The target was a CRM domain-containing protein from Lachnospiraceae.

Target sequence: MKSYIADSKMRARIRSAAQSIDPVLSIGKNALTPEFTHSVEEYMEKHEIMKINVLKNCDEDLRELGNTIAERSNTELVQIIGRKIVLYKPAKEEKNRAF

Starting nanobody (VHH), numbered sequentially along the chain: EVQLVESGGGLVQPGGSLRLSCAASGFTFENYLMSWVRQAPGKGLEWIGRINLVSTPYYNPSLESLVTISRDNSKNTLYLQMNSLRAEDTATYYCARQAGGLSRSSGPEGLDVWGQGTTVTVSS

The two are predicted to dock like this:
């Protein structure tokens, strides 16, 4: 599947919903590990939107970092705002989908 | 400050229809999954259904043919339409907000804000 997000209207709705979500993980310098990827995967099994805080000691290009995290965790990068990365993955069962 | 207020309950005859409303305030209504739950006298809570952020409802299978859930985000209002009412539908009906906006749980721990309820009595 190429993208979980059907169109720009859906992307805007996800960005709006993410505004009230607190970050649940932080990533620092050299911290993109299999363990971090697993934590993202575990969280996204129960949630459709995730916000990740990028610590100031992480000098990575945030867009490249966000794209890499999304690729490794089978999620989709929705937005980078400030030092926050927003990911989306629809629930497996349709009845559990917010969108 | 977050509030949900149900209205539209009352006495209705068997076979009748009724639409309940839930007015929301104090939060960004359009970003929350919302549920209806009912409690018949002397019984436990029964989850009726949930409506998602794009107005797609999902129902308790045992009630699916009897109810329709909708929302109007421009009016911050959730609706429950009930048709062909029977005495067993007599209950207090609650609207409730899904915890964190996106919780999928139907139990009390998954619903963080509740209205005070509106009572529907189906009787001749």
């Amino acid at each position: 599947m190429k993208s979980y997000i059907a169109d720009s209207k859906m992307r805007a709705r996800i960005r709006s919903a993410a505004q009230s979500i607190d970050p649940v993980l932080s990533i620092g310098k050299n911290a993109l590990t299999p363990e971090f990827t697993h934590s993202v995967e575990e969280y996204m099994e129960k949630h459709e939107i995730m916000k990740i805080n990028v610590l100031k000691n992480c000098d990575e290009d945030l867009r490249e970092l966000g794209n890499t995290i999304a690729e490794r965790s089978n999620t989709e990068l929705v937005q980078i705002i400030g030092r926050k990365i927003v990911l989306y993955k629809p629930a497996k069962e349709e009845k559990n989908r917010a969108f | 400050e977050v509030q949900l207020v149900e209205s539209g309950g009352g006495l209705v005859q068997p076979g009748g229809s009724l639409r309940l409303s839930c007015a929301a305030s104090g939060f960004t209504f359009e970003n929350y999954l919302m549920s209806w739950v009912r409690q018949a006298p002397g019984k436990g809570l029964e989850w009726i259904g949930r409506i998602n952020l794009v107005s797609t409802p999902y129902y308790n299978p045992s009630l699916e043919s009897l109810v329709t859930i909708s929302r109007d985000n421009s009016k911050n209002t959730l609706y429950l339409q009930m048709n062909s009412l029977r005495a067993e539908d007599t209950a207090t009906y609650y609207c409730a907000r899904q915890a964190g906006g996106l919780s999928r749980s139907s139990g009390p721990e998954g619903l963080d804000v509740w209205g005070q309820g509106t009572t529907v009595t189906v009787s001749s």

All structures and binding outcomes here were predicted by evaluating computer-modelled interfaces, and none was measured.

With Asn52Met, the binder was expected to bind far less tightly than the starting design. Asn52, in CDR2, had hydrogen-bonded to the backbone of target Arg97 and rested against target Ala98, near the C-terminus. The methionine variant could not be placed on the target with confidence, so its contacts were unknown. A longer side chain without the amide probably could not replace that short polar link.

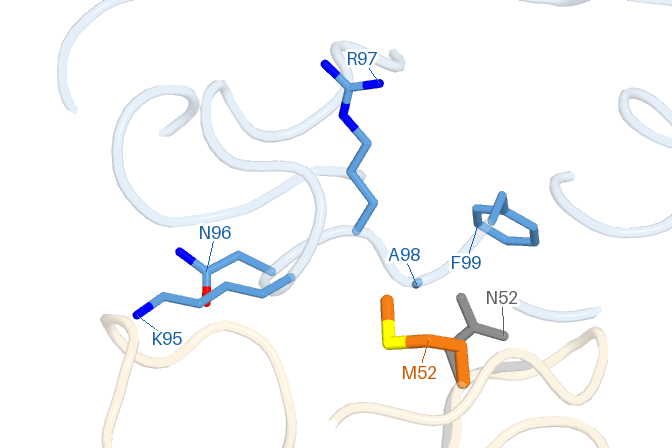
Asn52Met laid onto the earlier pose near target Arg97 and Ala98, with the old side chain gray, the new one orange and target residues blue. Here and below, any dashes link polar atoms that lie close in one sampled model; a bond that most other predictions lack is treated as absent in the text.

Predicted binding after Val54Leu, also in CDR2, improved. Valine had reached only target Phe99, whereas leucine, one carbon longer, lay against Met10 and Arg13 as well, bridging a target helix and the C-terminal tail. The pose shifted with it. Binder Asn31 let go of target Ser16 and Ala17, binder Leu102 settled onto target Ala17 and Ile21, and binder Ser106 formed a backbone hydrogen bond with target Lys46. Both the fuller packing and the reseating of CDR3 may have helped. This variant became the running best.

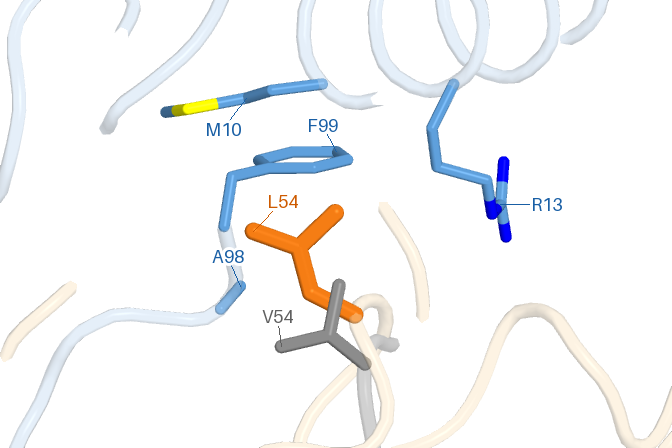
Val54Leu beside target Met10, Arg13 and Phe99.

As for Leu33Met with Leu53Gln, this variant was predicted to bind far more loosely. Leu33 in CDR1 and Leu53 in CDR2 had both leaned on target Ala98. Leu53 had also covered target Phe99 and used its backbone to hydrogen-bond with target Arg13 and Ala98. No reliable pose emerged after the edits. A polar glutamine would plausibly suit that nonpolar patch poorly, but the two effects could not be separated.

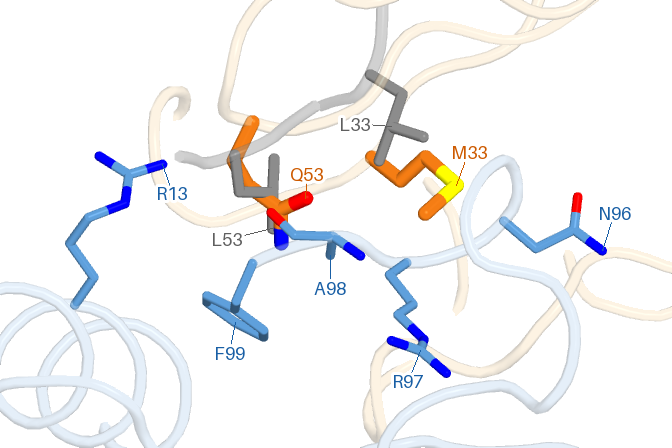
Leu33Met and Leu53Gln with target Arg13, Ala98 and Phe99.

With Gly107Gln and Pro108Asn in CDR3, the modelled binder appeared to hold the target more tightly. Neither original residue had made a steady contact. Afterwards, Gln107 only grazed target Glu45 and Lys46, and Asn108 still had no lasting partner, so the contacts did not explain the gain. Replacing a glycine and a proline may have changed the shapes open to the loop. Both edits were carried forward with Val54Leu in the running best.

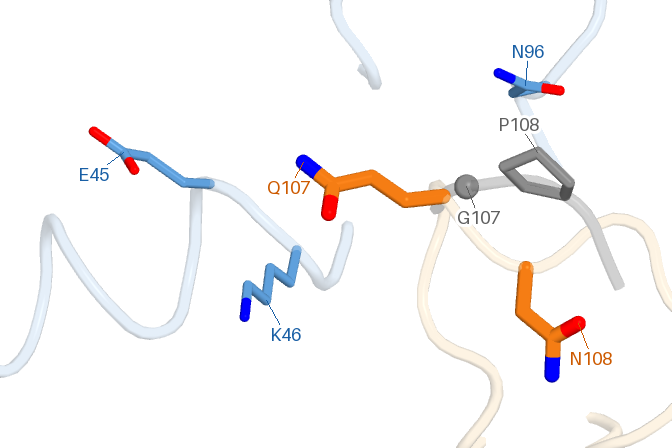
Gly107Gln and Pro108Asn near target Glu45, Lys46 and Asn96.

In terms of predicted binding, Ser103Lys was neither a gain nor a loss relative to the running best. This CDR3 serine had just brushed target His47, and lysine did the same. The added length and positive charge apparently found nothing to engage, and the edit was not kept.

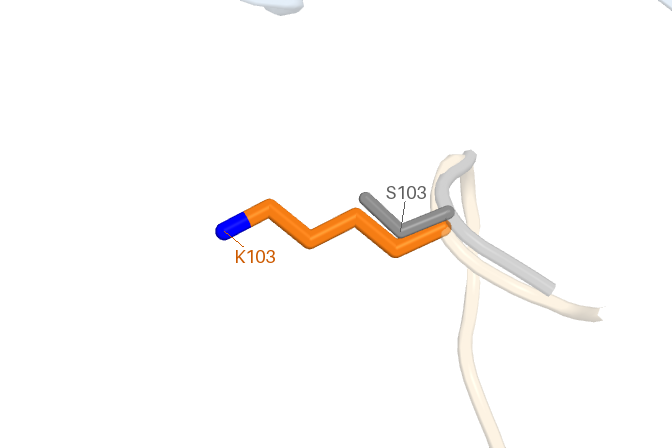
Ser103Lys, with no target residue close enough to be drawn.

The thing to know about Gly100Ile was that it greatly weakened the computed interaction. Gly100, in CDR3, had made no steady target contact, while isoleucine pressed against target Ala17 and Ile21 in a shifted pose. Other contacts appeared, including a backbone hydrogen bond between binder Gly101 and target Glu48. However, binder Asn31 and Arg50 lost their hydrogen bonds to target Arg13 and Lys95, respectively, and binder Leu54 came off target Met10. The new bulk seemed to push the binder out of a better arrangement.

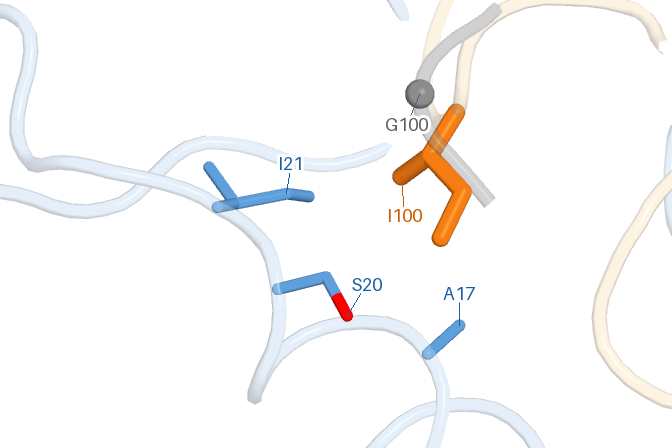
Gly100Ile near target Ala17, Ser20 and Ile21, with the old binder laid onto the new pose.

With Ser103Lys and Arg104Val together, the binder was expected to bind less tightly. Position 103 again only skimmed target His47. Binder Arg104 had hydrogen-bonded to the backbone of target Asn96, which a valine side chain cannot do, and Val104 made just glancing contact with target Lys46 and His47. Since Ser103Lys alone had been neutral, the missing arginine was the likelier cause.

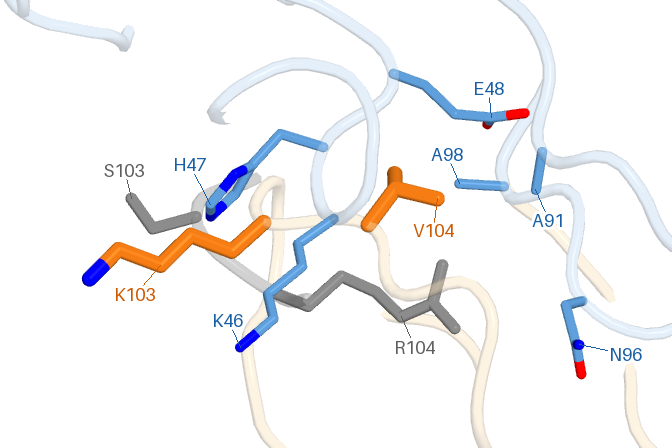
Ser103Lys and Arg104Val near target Lys46, His47 and Asn96, with the old binder laid onto the new pose.

Predicted binding after Asn52Met and Leu54Phe deteriorated sharply. The edits replaced the CDR2 asparagine that held the backbone of target Arg97 and the leucine that sat among target Met10, Arg13 and Phe99, and the resulting pose was too uncertain to interpret. Asn52Met had done similar damage alone in the starting design, so this variant said little about phenylalanine at position 54.

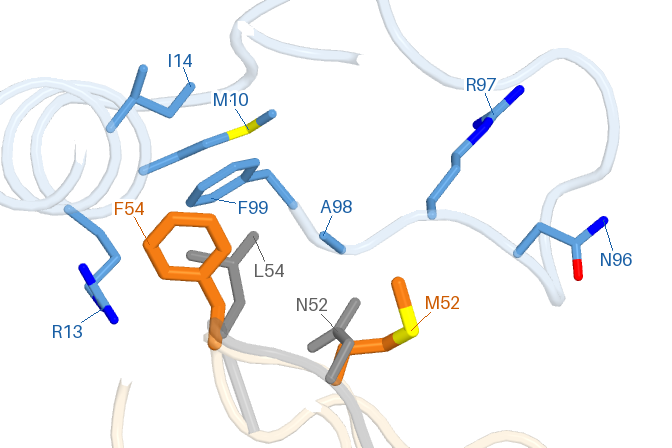
Asn52Met and Leu54Phe laid onto the earlier pose, near target Met10, Arg13, Arg97 and Phe99.

As for Leu53Val, the binder carrying it was predicted to bind far more loosely. Valine kept the backbone pairing with target Ala98 and the contact with Phe99, but lost the packing against Ala98 and the backbone hydrogen bond to target Arg13. Binder Leu102 also traded target Ile21 for Phe99. Valine is shorter than leucine and branches closer to the main chain, so it probably filled this site less well despite being hydrophobic too.

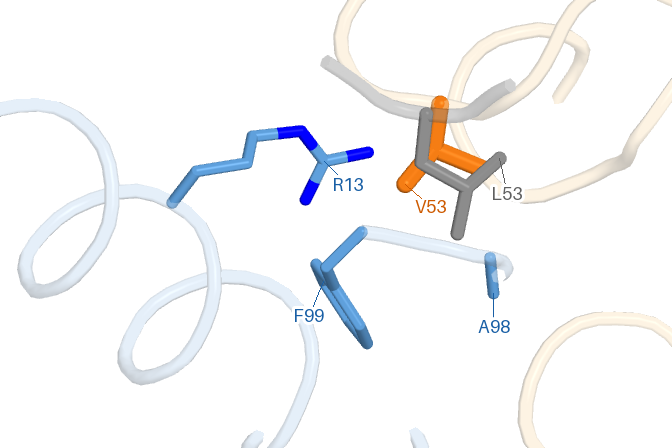
Leu53Val beside target Arg13, Ala98 and Phe99.

With Gly100Ile and Ser103Lys, the modelled binder appeared to bind far less tightly. The pose shifted, bringing Ile100 against target Ile21. Lys103 now hydrogen-bonded to the backbones of target Met44, Lys46 and Pro90 and nestled against His47, Glu48 and Ala91. Meanwhile, binder Asn52 lost its bond to target Arg97, and binder Leu54 left target Met10 and Arg13. The new CDR3 contacts apparently could not make up for a loosened CDR2.

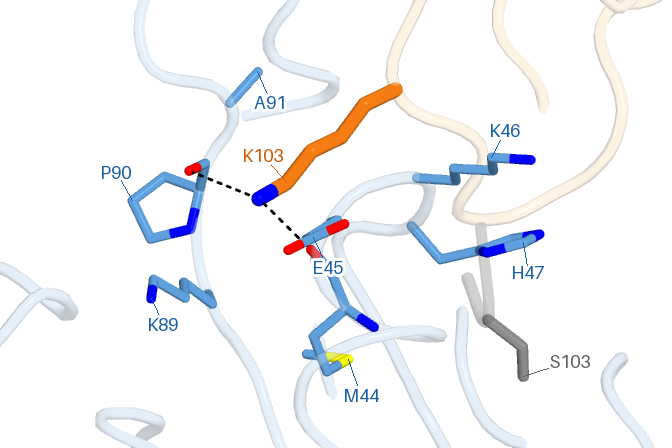
Ser103Lys near target Met44, Lys46, His47 and Pro90, with the old binder laid onto the new pose.

In terms of predicted binding, Leu53Val with Gly100Ile was a large step backward from the running best. Val53 again lost the bond to target Arg13 and the packing against Ala98, while Ile100 sat on target Ala17 and Ile21. In the shifted pose, binder Glu30 and Asn31 also released target Arg13, and binder Leu54 lost target Met10. Each edit had been costly alone, and neither rescued the other.

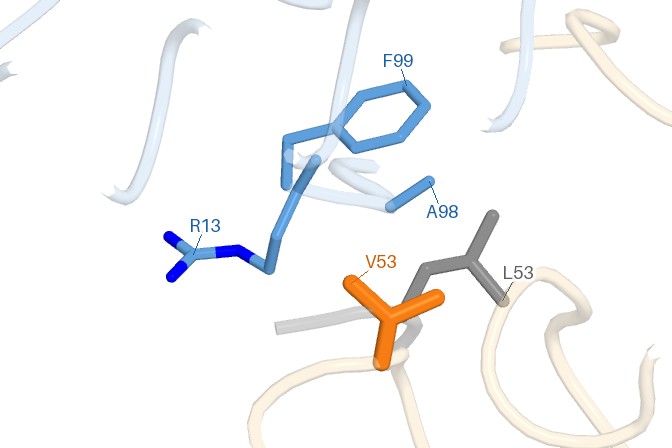
Leu53Val in the variant with Gly100Ile, beside target Arg13, Ala98 and Phe99.

The point about Arg104Val on its own was that it weakened the predicted interaction. The hydrogen bond to the backbone of target Asn96 disappeared, and valine scarcely reached target Lys46. Binder Ser106 also lost its hydrogen bonds to the backbone of that lysine. This supported the earlier suspicion about Arg104 and suggested that its long polar side chain helped hold the neighbouring stretch of CDR3 in place.

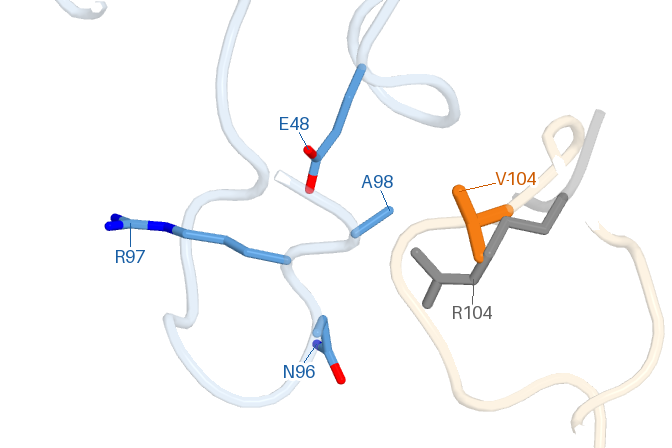
Arg104Val near target Glu48, Asn96, Arg97 and Ala98.

With Leu53Val and Ser103Lys, the binder was expected to bind far less tightly. Val53 showed the same losses at target Arg13 and Ala98, and binder Leu102 again moved from target Ile21 to Phe99. Lys103 merely brushed target Ser20. The variant thus resembled Leu53Val alone, with no sign of compensation from the lysine.

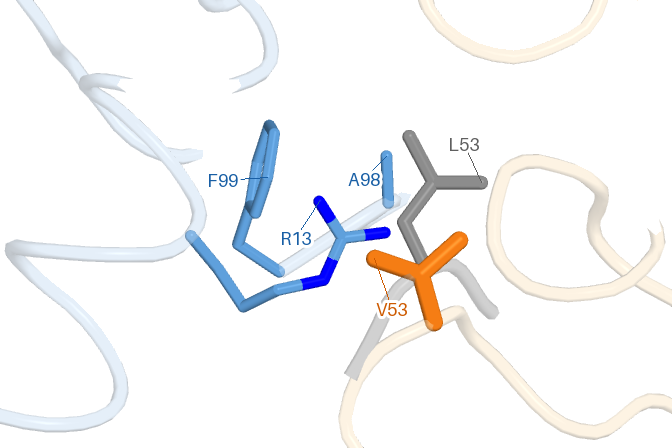
Leu53Val in the variant with Ser103Lys, beside target Arg13, Ala98 and Phe99.

Computed binding after Gln98Arg remained comparable. Binder Gln98, at the start of CDR3, had no steady partner on the target, whereas arginine hydrogen-bonded to target Asn96 and the backbone of Lys95. Binder Arg50 also gained contacts with target Glu94 and Lys95. These additions did not account for the flat outcome, though the cost of ordering and desolvating a charged side chain may have offset them. The edit was not carried forward.

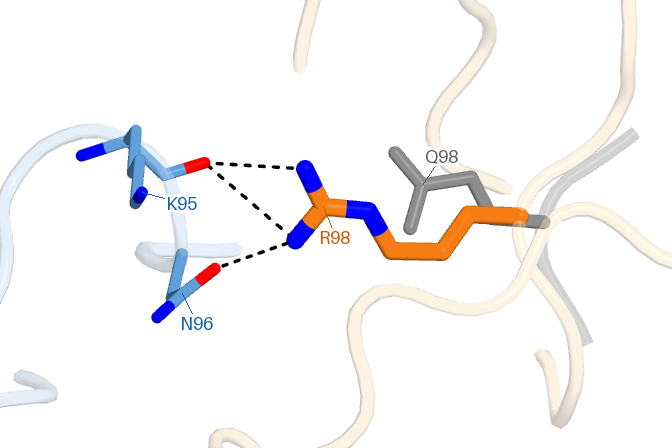
Gln98Arg beside target Lys95 and Asn96.

As for Asn52Ser, this variant was predicted to bind far more loosely. It gave no trustworthy pose in which to look for the old contacts with target Arg97 and Ala98. Serine is polar but shorter than asparagine, and might not have reached the target backbone. With methionine also disfavored, the position seemed to need both the length and the amide of asparagine.

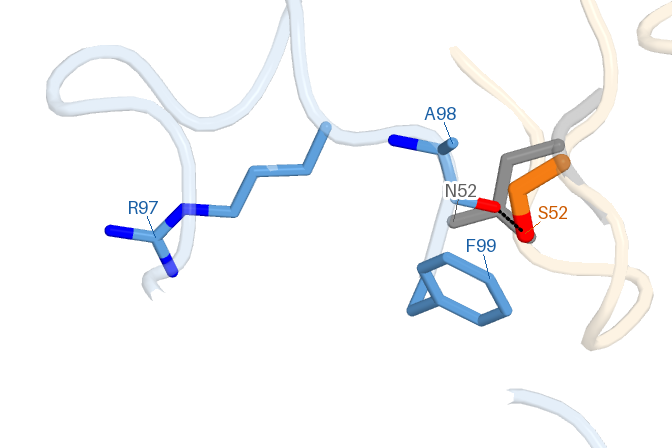
Asn52Ser with target Arg97, Ala98 and Phe99.

With Leu53Tyr and Tyr58Arg, both in CDR2, the modelled binder appeared to bind far less tightly. Leu53 had fitted against target Ala98 and Phe99, while Tyr58 had lain along target Glu94 and Lys95 and hydrogen-bonded to the Glu94 backbone. The variant could not be positioned reliably. Tyrosine may have been too bulky at 53, or arginine a poor substitute for the ring at 58, but neither edit was tested alone.

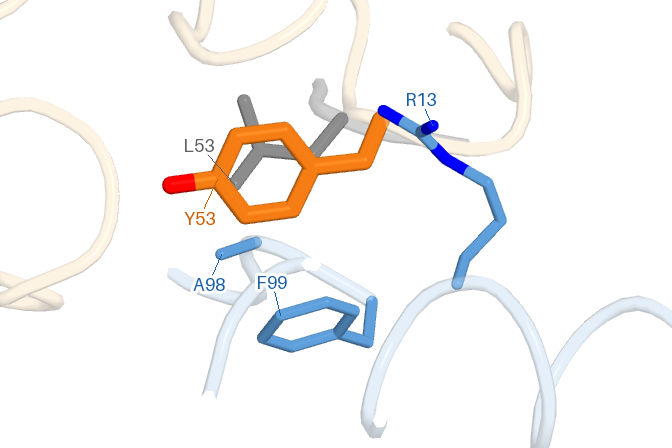
Leu53Tyr with target Arg13, Ala98 and Phe99.

In terms of predicted binding, Glu30Arg with Leu53Val was a large step backward. Position 30, in CDR1, kept its backbone hydrogen bond to target Arg13 but now put a positive charge next to it. Val53 showed its usual losses, and binder Tyr58 and Leu102 no longer packed against target Glu94 and Ile21, respectively. Charge repulsion may have contributed, although Leu53Val alone had already caused a large drop.

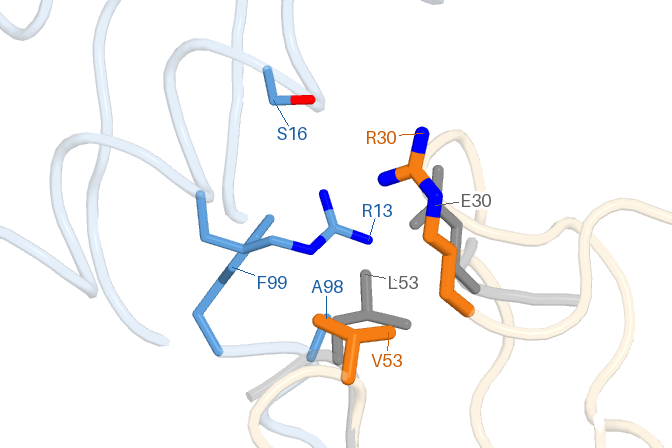
Glu30Arg and Leu53Val near target Arg13, Ser16, Ala98 and Phe99.

The thing to know about Ser106Glu was that it weakened the modelled interaction. This CDR3 serine had held the backbone of target Lys46 through both its own backbone and its hydroxyl. Glutamate kept the backbone pairing and added contact with target Ala91, but lost the side-chain bond. A carboxylate cannot donate a hydrogen bond as a hydroxyl does, which probably explained the loss.

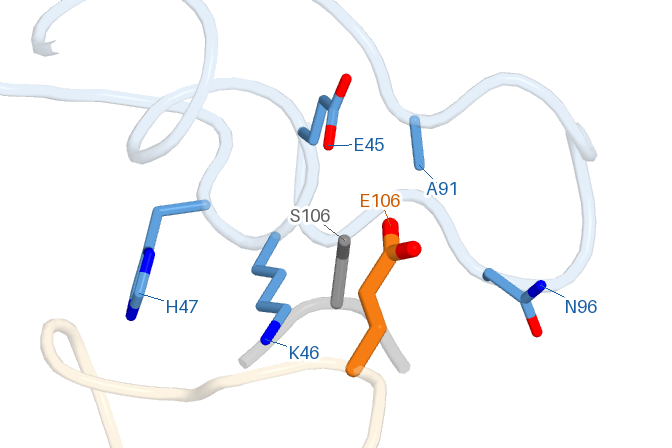
Ser106Glu near target Glu45, Lys46 and Ala91.

The best design overall carried Val54Leu, Gly107Gln and Pro108Asn. Its interface was modelled with confidence, and it was predicted to bind far better than the starting nanobody.

Final sequence: EVQLVESGGGLVQPGGSLRLSCAASGFTFENYLMSWVRQAPGKGLEWIGRINLLSTPYYNPSLESLVTISRDNSKNTLYLQMNSLRAEDTATYYCARQAGGLSRSSQNEGLDVWGQGTTVTVSS

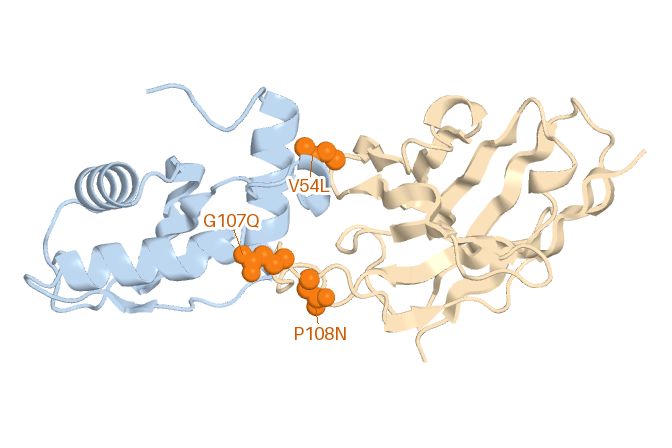
The whole final complex, with the target pale blue, the binder pale orange and the side chains from Val54Leu, Gly107Gln and Pro108Asn as orange spheres.

The predictions favored a binder whose CDR2 fitted closely against the target's C-terminal tail and the helix bearing Met10 and Arg13. That meant an asparagine amide at binder position 52 for the backbone of target Arg97, leucine at 53 against target Ala98 and Phe99, and leucine rather than valine at 54 to reach the helix. Around this core, binder Glu30 and Asn31 held target Arg13, while binder Leu33, Arg50 and Tyr58 lined the tail, though none of these was edited alone.

In CDR3, the favored design kept glycine at 100, a hydrophobic Leu102 on target Ala17 and Ile21, and hydrogen-bond donors at Arg104, Ser105 and Ser106 for the backbones of target Asn96 and Lys46. Gln107 and Asn108 were favored as a pair, for reasons the contacts left open. The predictions argued against replacing Asn52 or Leu53, adding bulk at 100, or removing the donors at 104 and 106. Extra positive side chains at 98 and 103 brought no predicted gain, and new contacts did not pay when they came with a looser hold by CDR2.